Sequential mutations in a 66-residue minibinder against a Mur ligase C-terminal domain

The target is a bacterial Mur ligase C-terminal domain-containing protein; Mur ligases help build the precursors of the bacterial cell wall. All structures and outcomes described here are computational predictions, and none has been tested by experiment.

Target sequence: MITVFGCGGDRDKTKRPLMAKEAARYSDICVITSDNPRTEEPQKIIDDILGGMSKDQSCVVESDRKNAIKMAYDMAESGDVVLVAGKGHEDYQIIGTTKHPFSDQDELRKLVK

Starting binder sequence: QKLPAGFSIQPDLIIDLKEPKALVTTFSNEEFAENFEYIAKKVKEKAKEELKKLPKDGQEITFTIQ

The predicted pose of the binder on its target:
Amino acid sequence: MITVFGCGGDRDKTKRPLMAKEAARYSDICVITSDNPRTEEPQKIIDDILGGMSKDQSCVVESDRKNAIKMAYDMAESGDVVLVAGKGHEDYQIIGTTKHPFSDQDELRKLVK
Amino acid sequence: QKLPAGFSIQPDLIIDLKEPKALVTTFSNEEFAENFEYIAKKVKEKAKEELKKLPKDGQEITFTIQ
Repeated sequence: MITVFGCGGDRDKTKRPLMAKEAARYSDICVITSDNPRTEEPQKIIDDILGGMSKDQSCVVESDRKNAIKMAYDMAESGDVVLVAGKGHEDYQIIGTTKHPFSDQDELRKLVK
Repeated sequence: QKLPAGFSIQPDLIIDLKEPKALVTTFSNEEFAENFEYIAKKVKEKAKEELKKLPKDGQEITFTIQ
């Protein structure tokens, strides 16, 4: 299973390495990306997530969520599952104080076509 | 195992038949980190089940984990 995930900015930072630890333990590959960075620098959030990863765990960092979903899709082989986690049915990313249109489902639909 | 009482999530499953794989979106936040093993297990089980049903390419299924 390949898991794409990120953590929200301006949220409890202590959850970031814990989420990473669990995702990496139960995934073959993790693709670490942005969720809602809000007012935080996306790389700072990603660095906190990486703090929960062991060196022997396979992960890729791609801060652009669209590119991260595409990378996970392209790495997947026959019989694989690609799990895109964190946003559910949300159709936006919060960058600064602005909601930008973005849907995990729409990105996956484009790839499956 | 199961999710804590009163919690459920509704992942979307999208089927790709060109290189048969399941693409799944789910609601997950830091509060569900402790349940990731269970969620991952349920997602894998559902994907295998749906692929056996001879689905249509690009078929979407919403399902519940609880």

In the starting model, the binder's second strand (P20 to T26) pairs through its backbone with the target segment from G79 to V84, extending to G88. Beside it, binder L23 lies against target Y73, V82, L108 and V112. The first binder helix covers a second greasy patch, where F36 reaches M1, T3, E22, A23, Y26 and L83 of the target. Polar contacts surround these areas: binder D12 with H89 and Q105, D16 with Y73, E37 with Y26, and E60 with R109. Each trial below is compared with the best design so far, which at first is this one.

Trial 1 combines E19S + P20D + A33P. In the binder, E19 rests on target S78, P20 shares a backbone hydrogen bond with G79, and A33 touches L18 and M19. The set is predicted to be tolerated, scoring level with the starting design, and is not carried forward. D20 adds a hydrogen bond to S78 and keeps the G79 pairing, while P33 holds the same neighbors as A33. The new polar contact probably adds little net benefit in this combination.

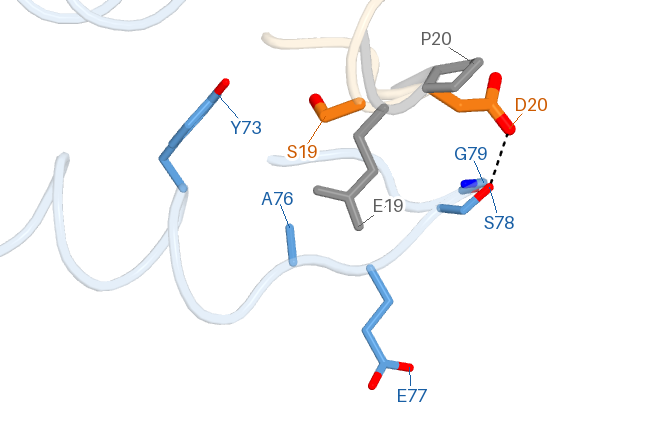
P20D and E19S in trial 1, with old side chains in gray, new ones in orange and target residues Y73, A76, E77, S78 and G79 in blue. Each close-up shows one of several predicted models, with close polar atoms joined by dashes; some don't hold up in repeat predictions, and the text doesn't count them.

Trial 2 makes the single mutation T25D. T25 sits in the second strand, against target D104 and Q105, with a hydrogen bond to Q105. The mutant scores far below the best design so far, a large predicted loss. D25 no longer reaches D104 or Q105 and only grazes V84, A85 and G88. A likely reason is that a negative charge is poorly suited to a place beside the acidic D104.

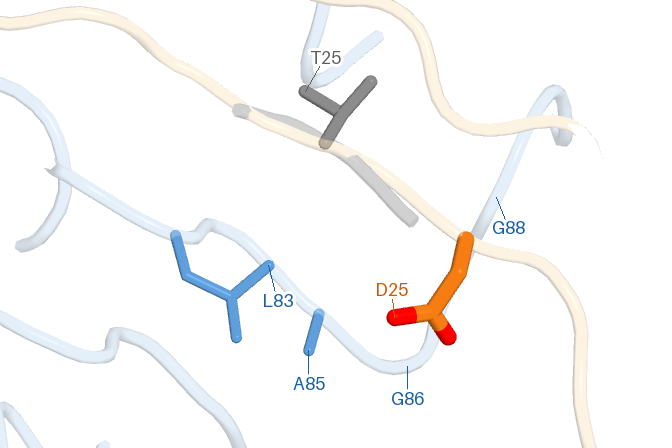
T25D in trial 2, with the old binder laid onto the new pose and target residues L83, A85, G86 and G88 drawn.

Trial 3 tests D16E. D16, in the first strand, hydrogen-bonds to target Y73 and also lies against Y73 and V112. The mutation is predicted to be severely damaging. E16 keeps the negative charge and the contact with V112 but loses Y73 altogether. The extra length of glutamate presumably fits this spot badly, so charge alone does not seem to be enough.

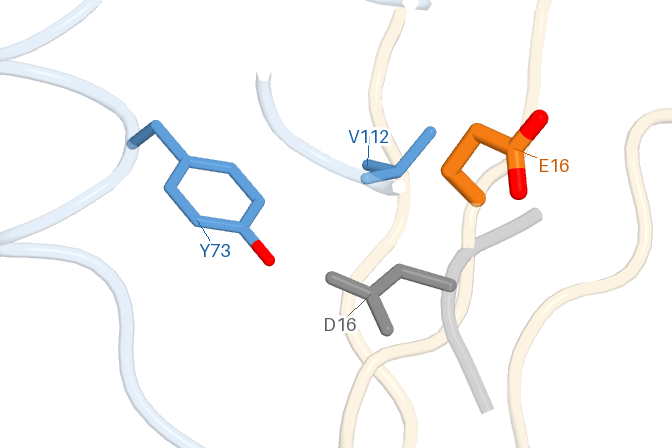
D16E in trial 3, with target residues Y73 and V112 drawn.

Trial 4 tests T26V. T26, near the end of the second strand, touches target L83 and pairs through its backbone with V84 and G88. The mutant is predicted to strengthen binding, a plain gain, and becomes the best design so far. V26 keeps the backbone pairing, adds G86 to it, and lies against both L83 and A85. Swapping a hydroxyl for a methyl probably suits these nonpolar neighbors.

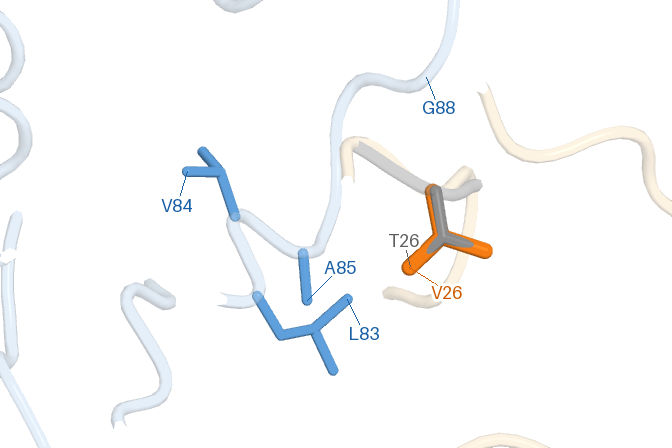
T26V in trial 4, with target residues L83, V84, A85 and G88 drawn.

Trial 5 joins P20S + V26A + F27L. P20 pairs with target G79, the newly acquired V26 covers L83 and A85, and F27 lies against K87 in the loop that follows. The combination scores far below the best design so far and is set aside. S20 keeps its pairing and touches S78, and L27 gains a backbone bond to G86, but A26 retains only the backbone link to V84. The smaller alanine probably leaves L83 and A85 less well covered, though the three mutations cannot be separated.

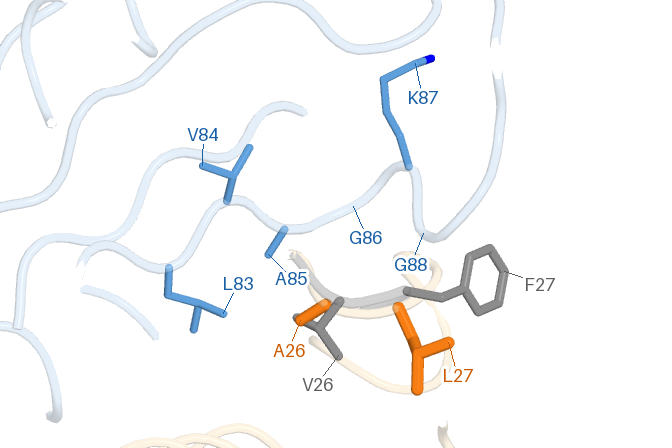
V26A and F27L in trial 5, with target residues L83, V84, A85, G86, K87 and G88 drawn.

Trial 6 replaces a loop acid with an aromatic residue, E30F. E30 lies against target C7, K15 and M19 and hydrogen-bonds to the backbone of G8. Predicted binding is essentially unchanged, and the best design so far stays in place. F30 gives up C7, G8 and M19 but holds K15 through its own backbone and its side chain. The lost contacts therefore seem dispensable.

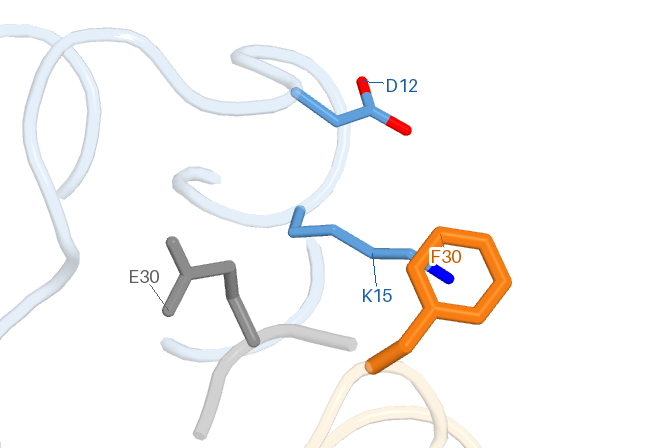
E30F in trial 6, with the old binder laid onto the new pose and target residues D12 and K15 drawn.

Trial 7 brings together D16V + V24L + S28M. D16 bonds to target Y73, V24 pairs with V82 and V84 while touching L83, and S28 pairs with G86. This version is expected to be a much weaker binder. V16 keeps V112 but loses Y73, L24 keeps its backbone pairing but not L83, and M28 only brushes A85 and G86. Valine cannot replace the polar contact of D16, which may account for part of the loss; the shares of the three are unknown.

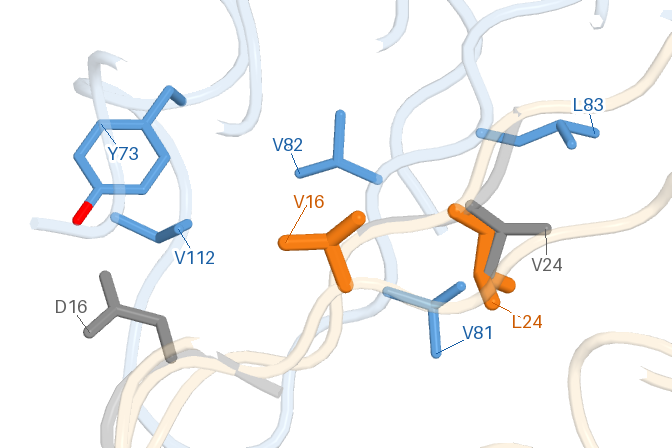
V24L and D16V in trial 7, with target residues Y73, V81, V82, L83 and V112 drawn.

Trial 8 combines P20I + E31R + A40V. P20 pairs with target G79, E31 lies loosely near K15, and A40 lies loosely near M1 and Y26. A large predicted loss follows. I20 keeps the G79 pairing, R31 has no lasting contact, and V40 actually touches M1 and Y26 more fully. Elsewhere, binder K18 loses its hydrogen bonds to the backbone of V112 and K113. These changes do not clearly explain so large a drop.

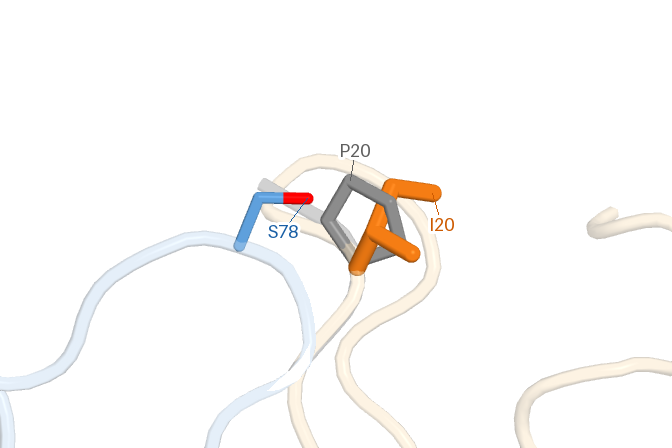
P20I in trial 8, with target residue S78 drawn.

Trial 9 returns to the second strand with V26P. V26 lies against target L83 and A85 and pairs with V84, G86 and G88. The mutation is predicted to be severely damaging. P26 loses all of that pairing and merely skims G86 and G88. Proline has no backbone N–H to offer, a likely reason it fails in a paired strand.

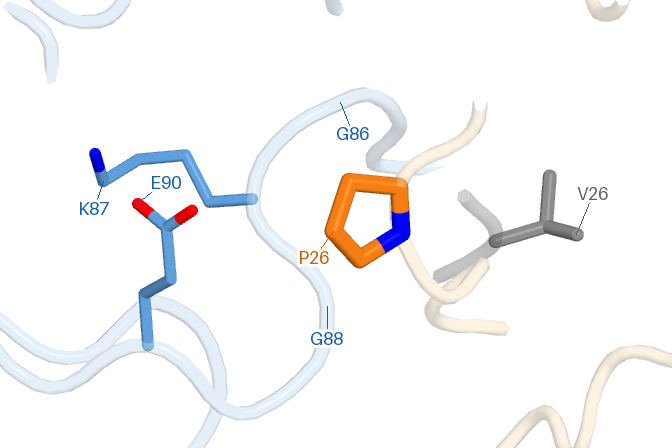
V26P in trial 9, with the old binder laid onto the new pose and target residues G86, K87, G88 and E90 drawn.

Trial 10 makes E19S + E31D + K44L. E19 grazes target A76, E31 grazes K15, and K44 touches M1 and hydrogen-bonds to the backbone of Y26. The set scores about level with the best design so far and is not kept. L44 gives up the Y26 bond but covers M1 and V81, while S19 and D31 form no firm contact. Nonpolar cover at position 44 may offset the lost polar bond.

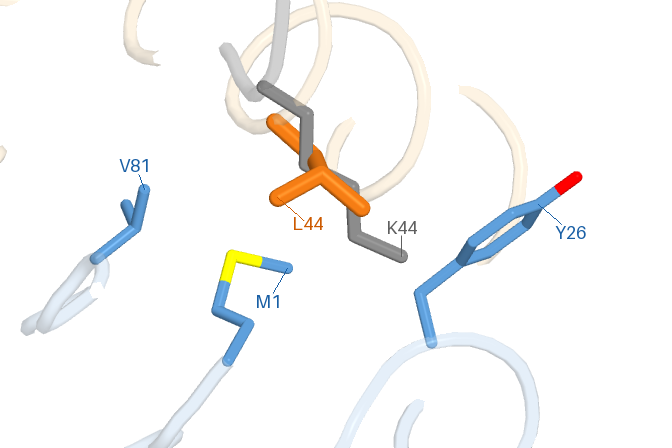
K44L in trial 10, with target residues M1, Y26 and V81 drawn.

Trial 11 joins D12K + P20N + F27G. D12 hydrogen-bonds to target H89 and Q105, P20 pairs with G79, and F27 lies against K87. The combination is predicted to be advantageous, again a plain gain, and all three mutations enter the best design so far. N20 keeps the G79 pairing and adds a hydrogen bond to S78. K12 rests on Q105 despite the like charge of nearby R109, and G27 makes only light contact. The S78 bond may help, but no trial isolates any of the three.

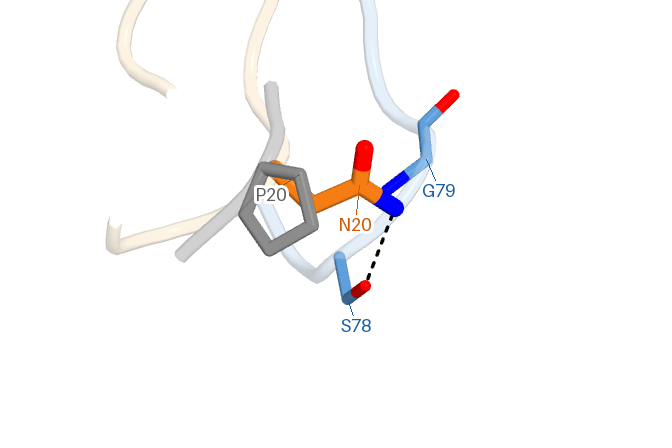
P20N in trial 11, with target residues S78 and G79 drawn.

Trial 12 tries E19Y + T25L + F36Y. E19 skims target Y73 and S78, T25 contacts D104 and hydrogen-bonds to Q105, and F36 fills the patch around M1, T3, M19, E22, A23, Y26 and L83. The result is a predicted loss of moderate size. Y36 gains hydrogen bonds to T3 and S27 but leaves M1 and M19, while L25 loses D104 and the Q105 bond. Leucine cannot form that side-chain bond, a possible contributor, although the mutations were not tested singly.

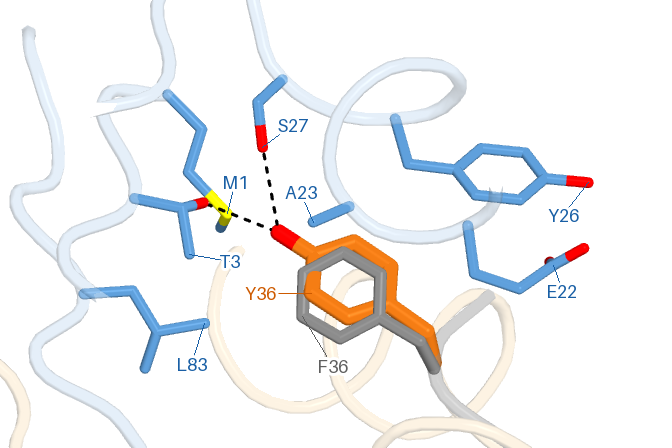
F36Y in trial 12, with target residues M1, T3, E22, A23, Y26, S27 and L83 drawn.

Trial 13 tests E19A alone. E19 makes only light contact with target Y73 and S78. The mutation is predicted to be tolerated, with no real change. A19 makes the same light contacts, so the acidic side chain probably contributes little here.

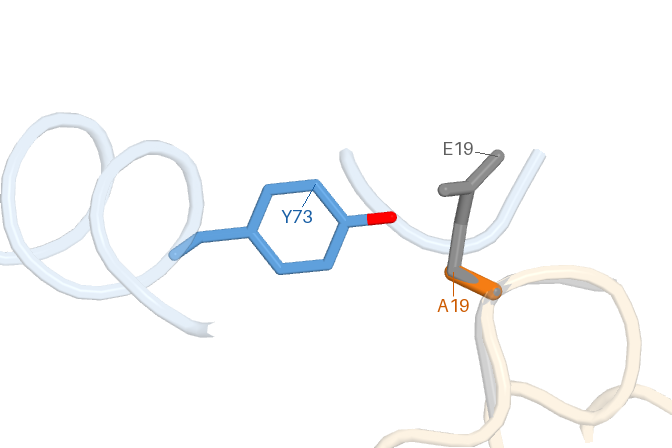
E19A in trial 13, with target residue Y73 drawn.

Trial 14 combines E30D + E37H + E60D. E30 holds target K15 through its backbone, E37 hydrogen-bonds to Y26 and lies against it, and E60 forms a salt bridge with R109. The trio is predicted to weaken binding. D30 and D60 preserve their contacts, whereas H37 shifts its hydrogen bonding to E22 and loses the bond to Y26. That loss is the likeliest cause, though not a proven one.

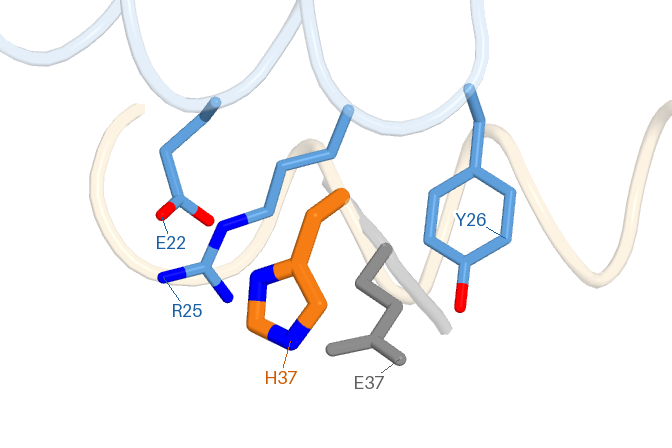
E37H in trial 14, with target residues E22, R25 and Y26 drawn.

Trial 15 puts a charge in the central strand with V24E. V24 touches target L83 and pairs through its backbone with V82 and V84. The mutant scores about the same as the best design so far. E24 loses L83 but keeps both backbone partners, which may be what matters most at this position.

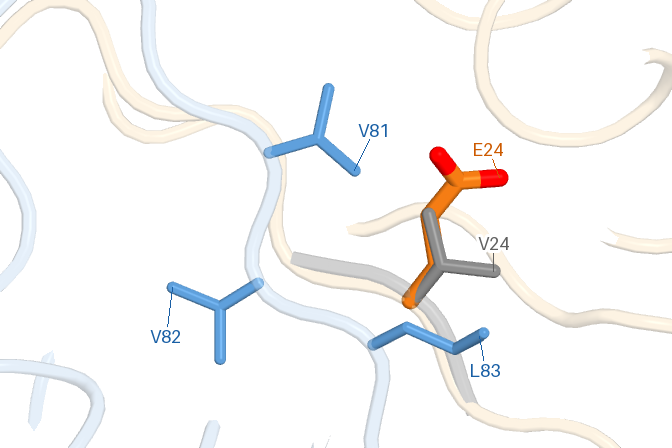
V24E in trial 15, with target residues V81, V82 and L83 drawn.

Trial 16 joins K21I + L23V + G27H. K21 touches target Y73 and A76 and bonds to their backbones, L23 lies against Y73, V82 and L108, and G27 lightly meets G86, K87 and G88. Predicted binding holds steady, and the set is not adopted. I21 replaces the polar bonds with contacts to Y73, A76 and D80, V23 keeps all three of its neighbors, and H27 rests on K87. Nonpolar side chains appear acceptable at 21 and 23, at least together.

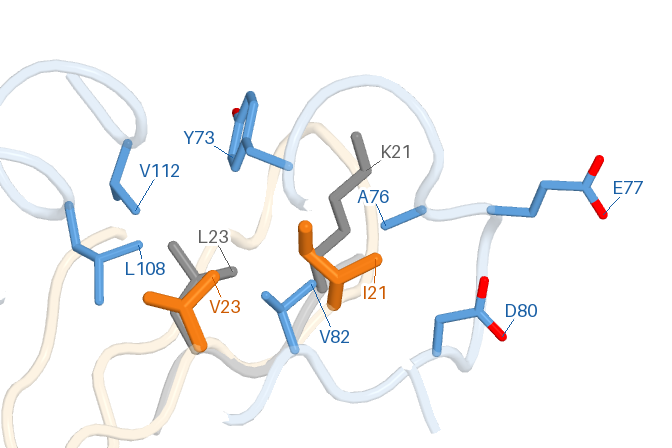
K21I and L23V in trial 16, with target residues Y73, A76, E77, D80, V82, L108 and V112 drawn.

Trial 17 makes K12N + E19S + L23W. K12 rests on target Q105, E19 grazes Y73 and S78, and L23 occupies the Y73, V82 and L108 patch. The set is expected to be a weaker binder. W23 touches more of the target, adding A72 and V112, yet N12 has only slight contacts and binder K21 loses its hold on Y73. The bulk of tryptophan may disturb its surroundings, but the combination leaves this open.

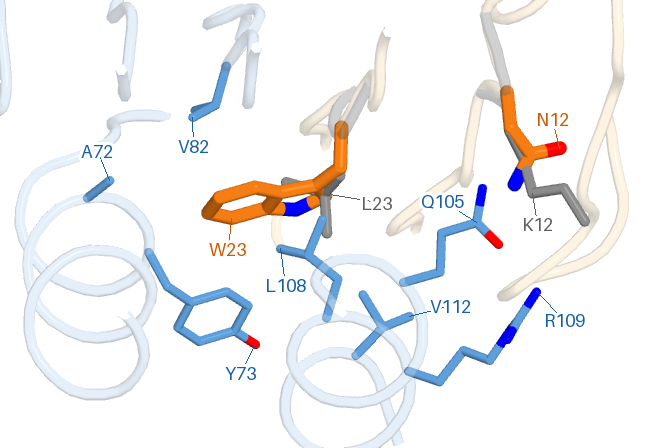
L23W and K12N in trial 17, with target residues A72, Y73, V82, Q105, L108, R109 and V112 drawn.

Trial 18 tests A22V. A22 pairs through its backbone with target D80 and V82. The change is predicted to be neutral. V22 keeps both pairings, and the slightly larger side chain seems to be accommodated without adding a direct contact.

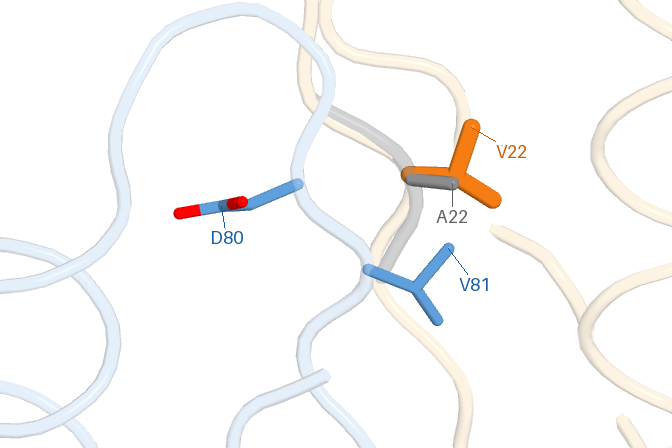
A22V in trial 18, with target residues D80 and V81 drawn.

Trial 19 combines E19N + E37R + D57R. E19 skims target Y73 and S78, E37 bonds to Y26, and D57 passes close to V112. The set scores below the best design so far, a plain predicted loss. N19 gains a hydrogen bond to Y73 and R37 a salt bridge with E22, but R37 loses the Y26 bond and sits near the like-charged R25. That repulsion may contribute; R57 makes no lasting contact.

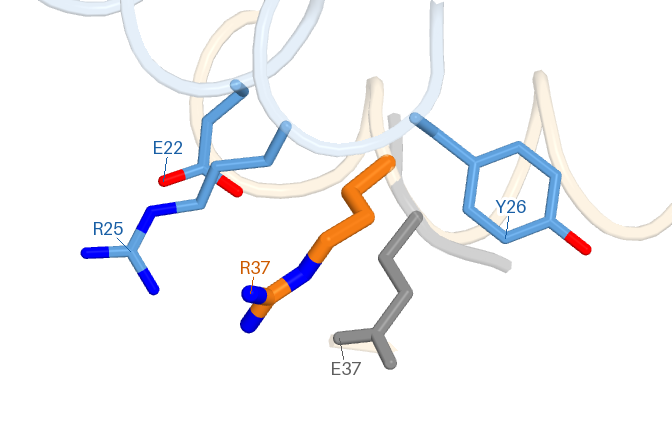
E37R in trial 19, with target residues E22, R25 and Y26 drawn.

The best design overall is therefore the one reached in trial 11, carrying D12K + P20N + T26V + F27G. It is predicted to be a far stronger binder than the starting design.

Final binder sequence: QKLPAGFSIQPKLIIDLKENKALVTVGSNEEFAENFEYIAKKVKEKAKEELKKLPKDGQEITFTIQ

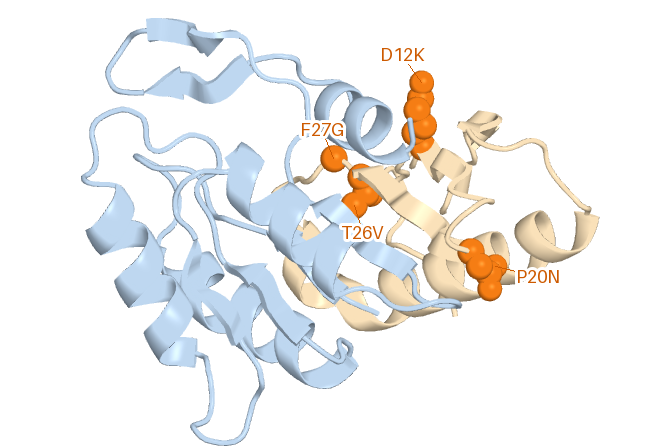
The whole final complex, with the target in pale blue, the binder in pale orange and the side chains that differ from the start as orange spheres.

Taken together, the predictions favor a binder strand that pairs with the target's edge from G79 to G88. Position 26 wants a nonpolar side chain that allows this pairing: valine improves on threonine, proline is badly damaging, and alanine appears only in a losing set. Positions 22 and 24 look more forgiving while their backbone bonds persist, although V24L belongs to a losing combination. Position 16 wants aspartate, whose contact with target Y73 is lost with glutamate or valine. Position 25 favors threonine, near D104 and Q105; aspartate is clearly damaging, and leucine is doubtful. Position 23 suits a mid-sized nonpolar residue, with tryptophan a risk. On the helix, phenylalanine at 36 and glutamate at 37 look worth keeping, though their replacements were tested only in company. Position 19 contributes little, and position 30 accepts even phenylalanine. Asparagine at 20, lysine at 12 and glycine at 27 are favored as a group, without proof that each one helps. Above all, the predictions advise against breaking the strand pairing, placing an acid beside D104, or giving up the contact with Y73.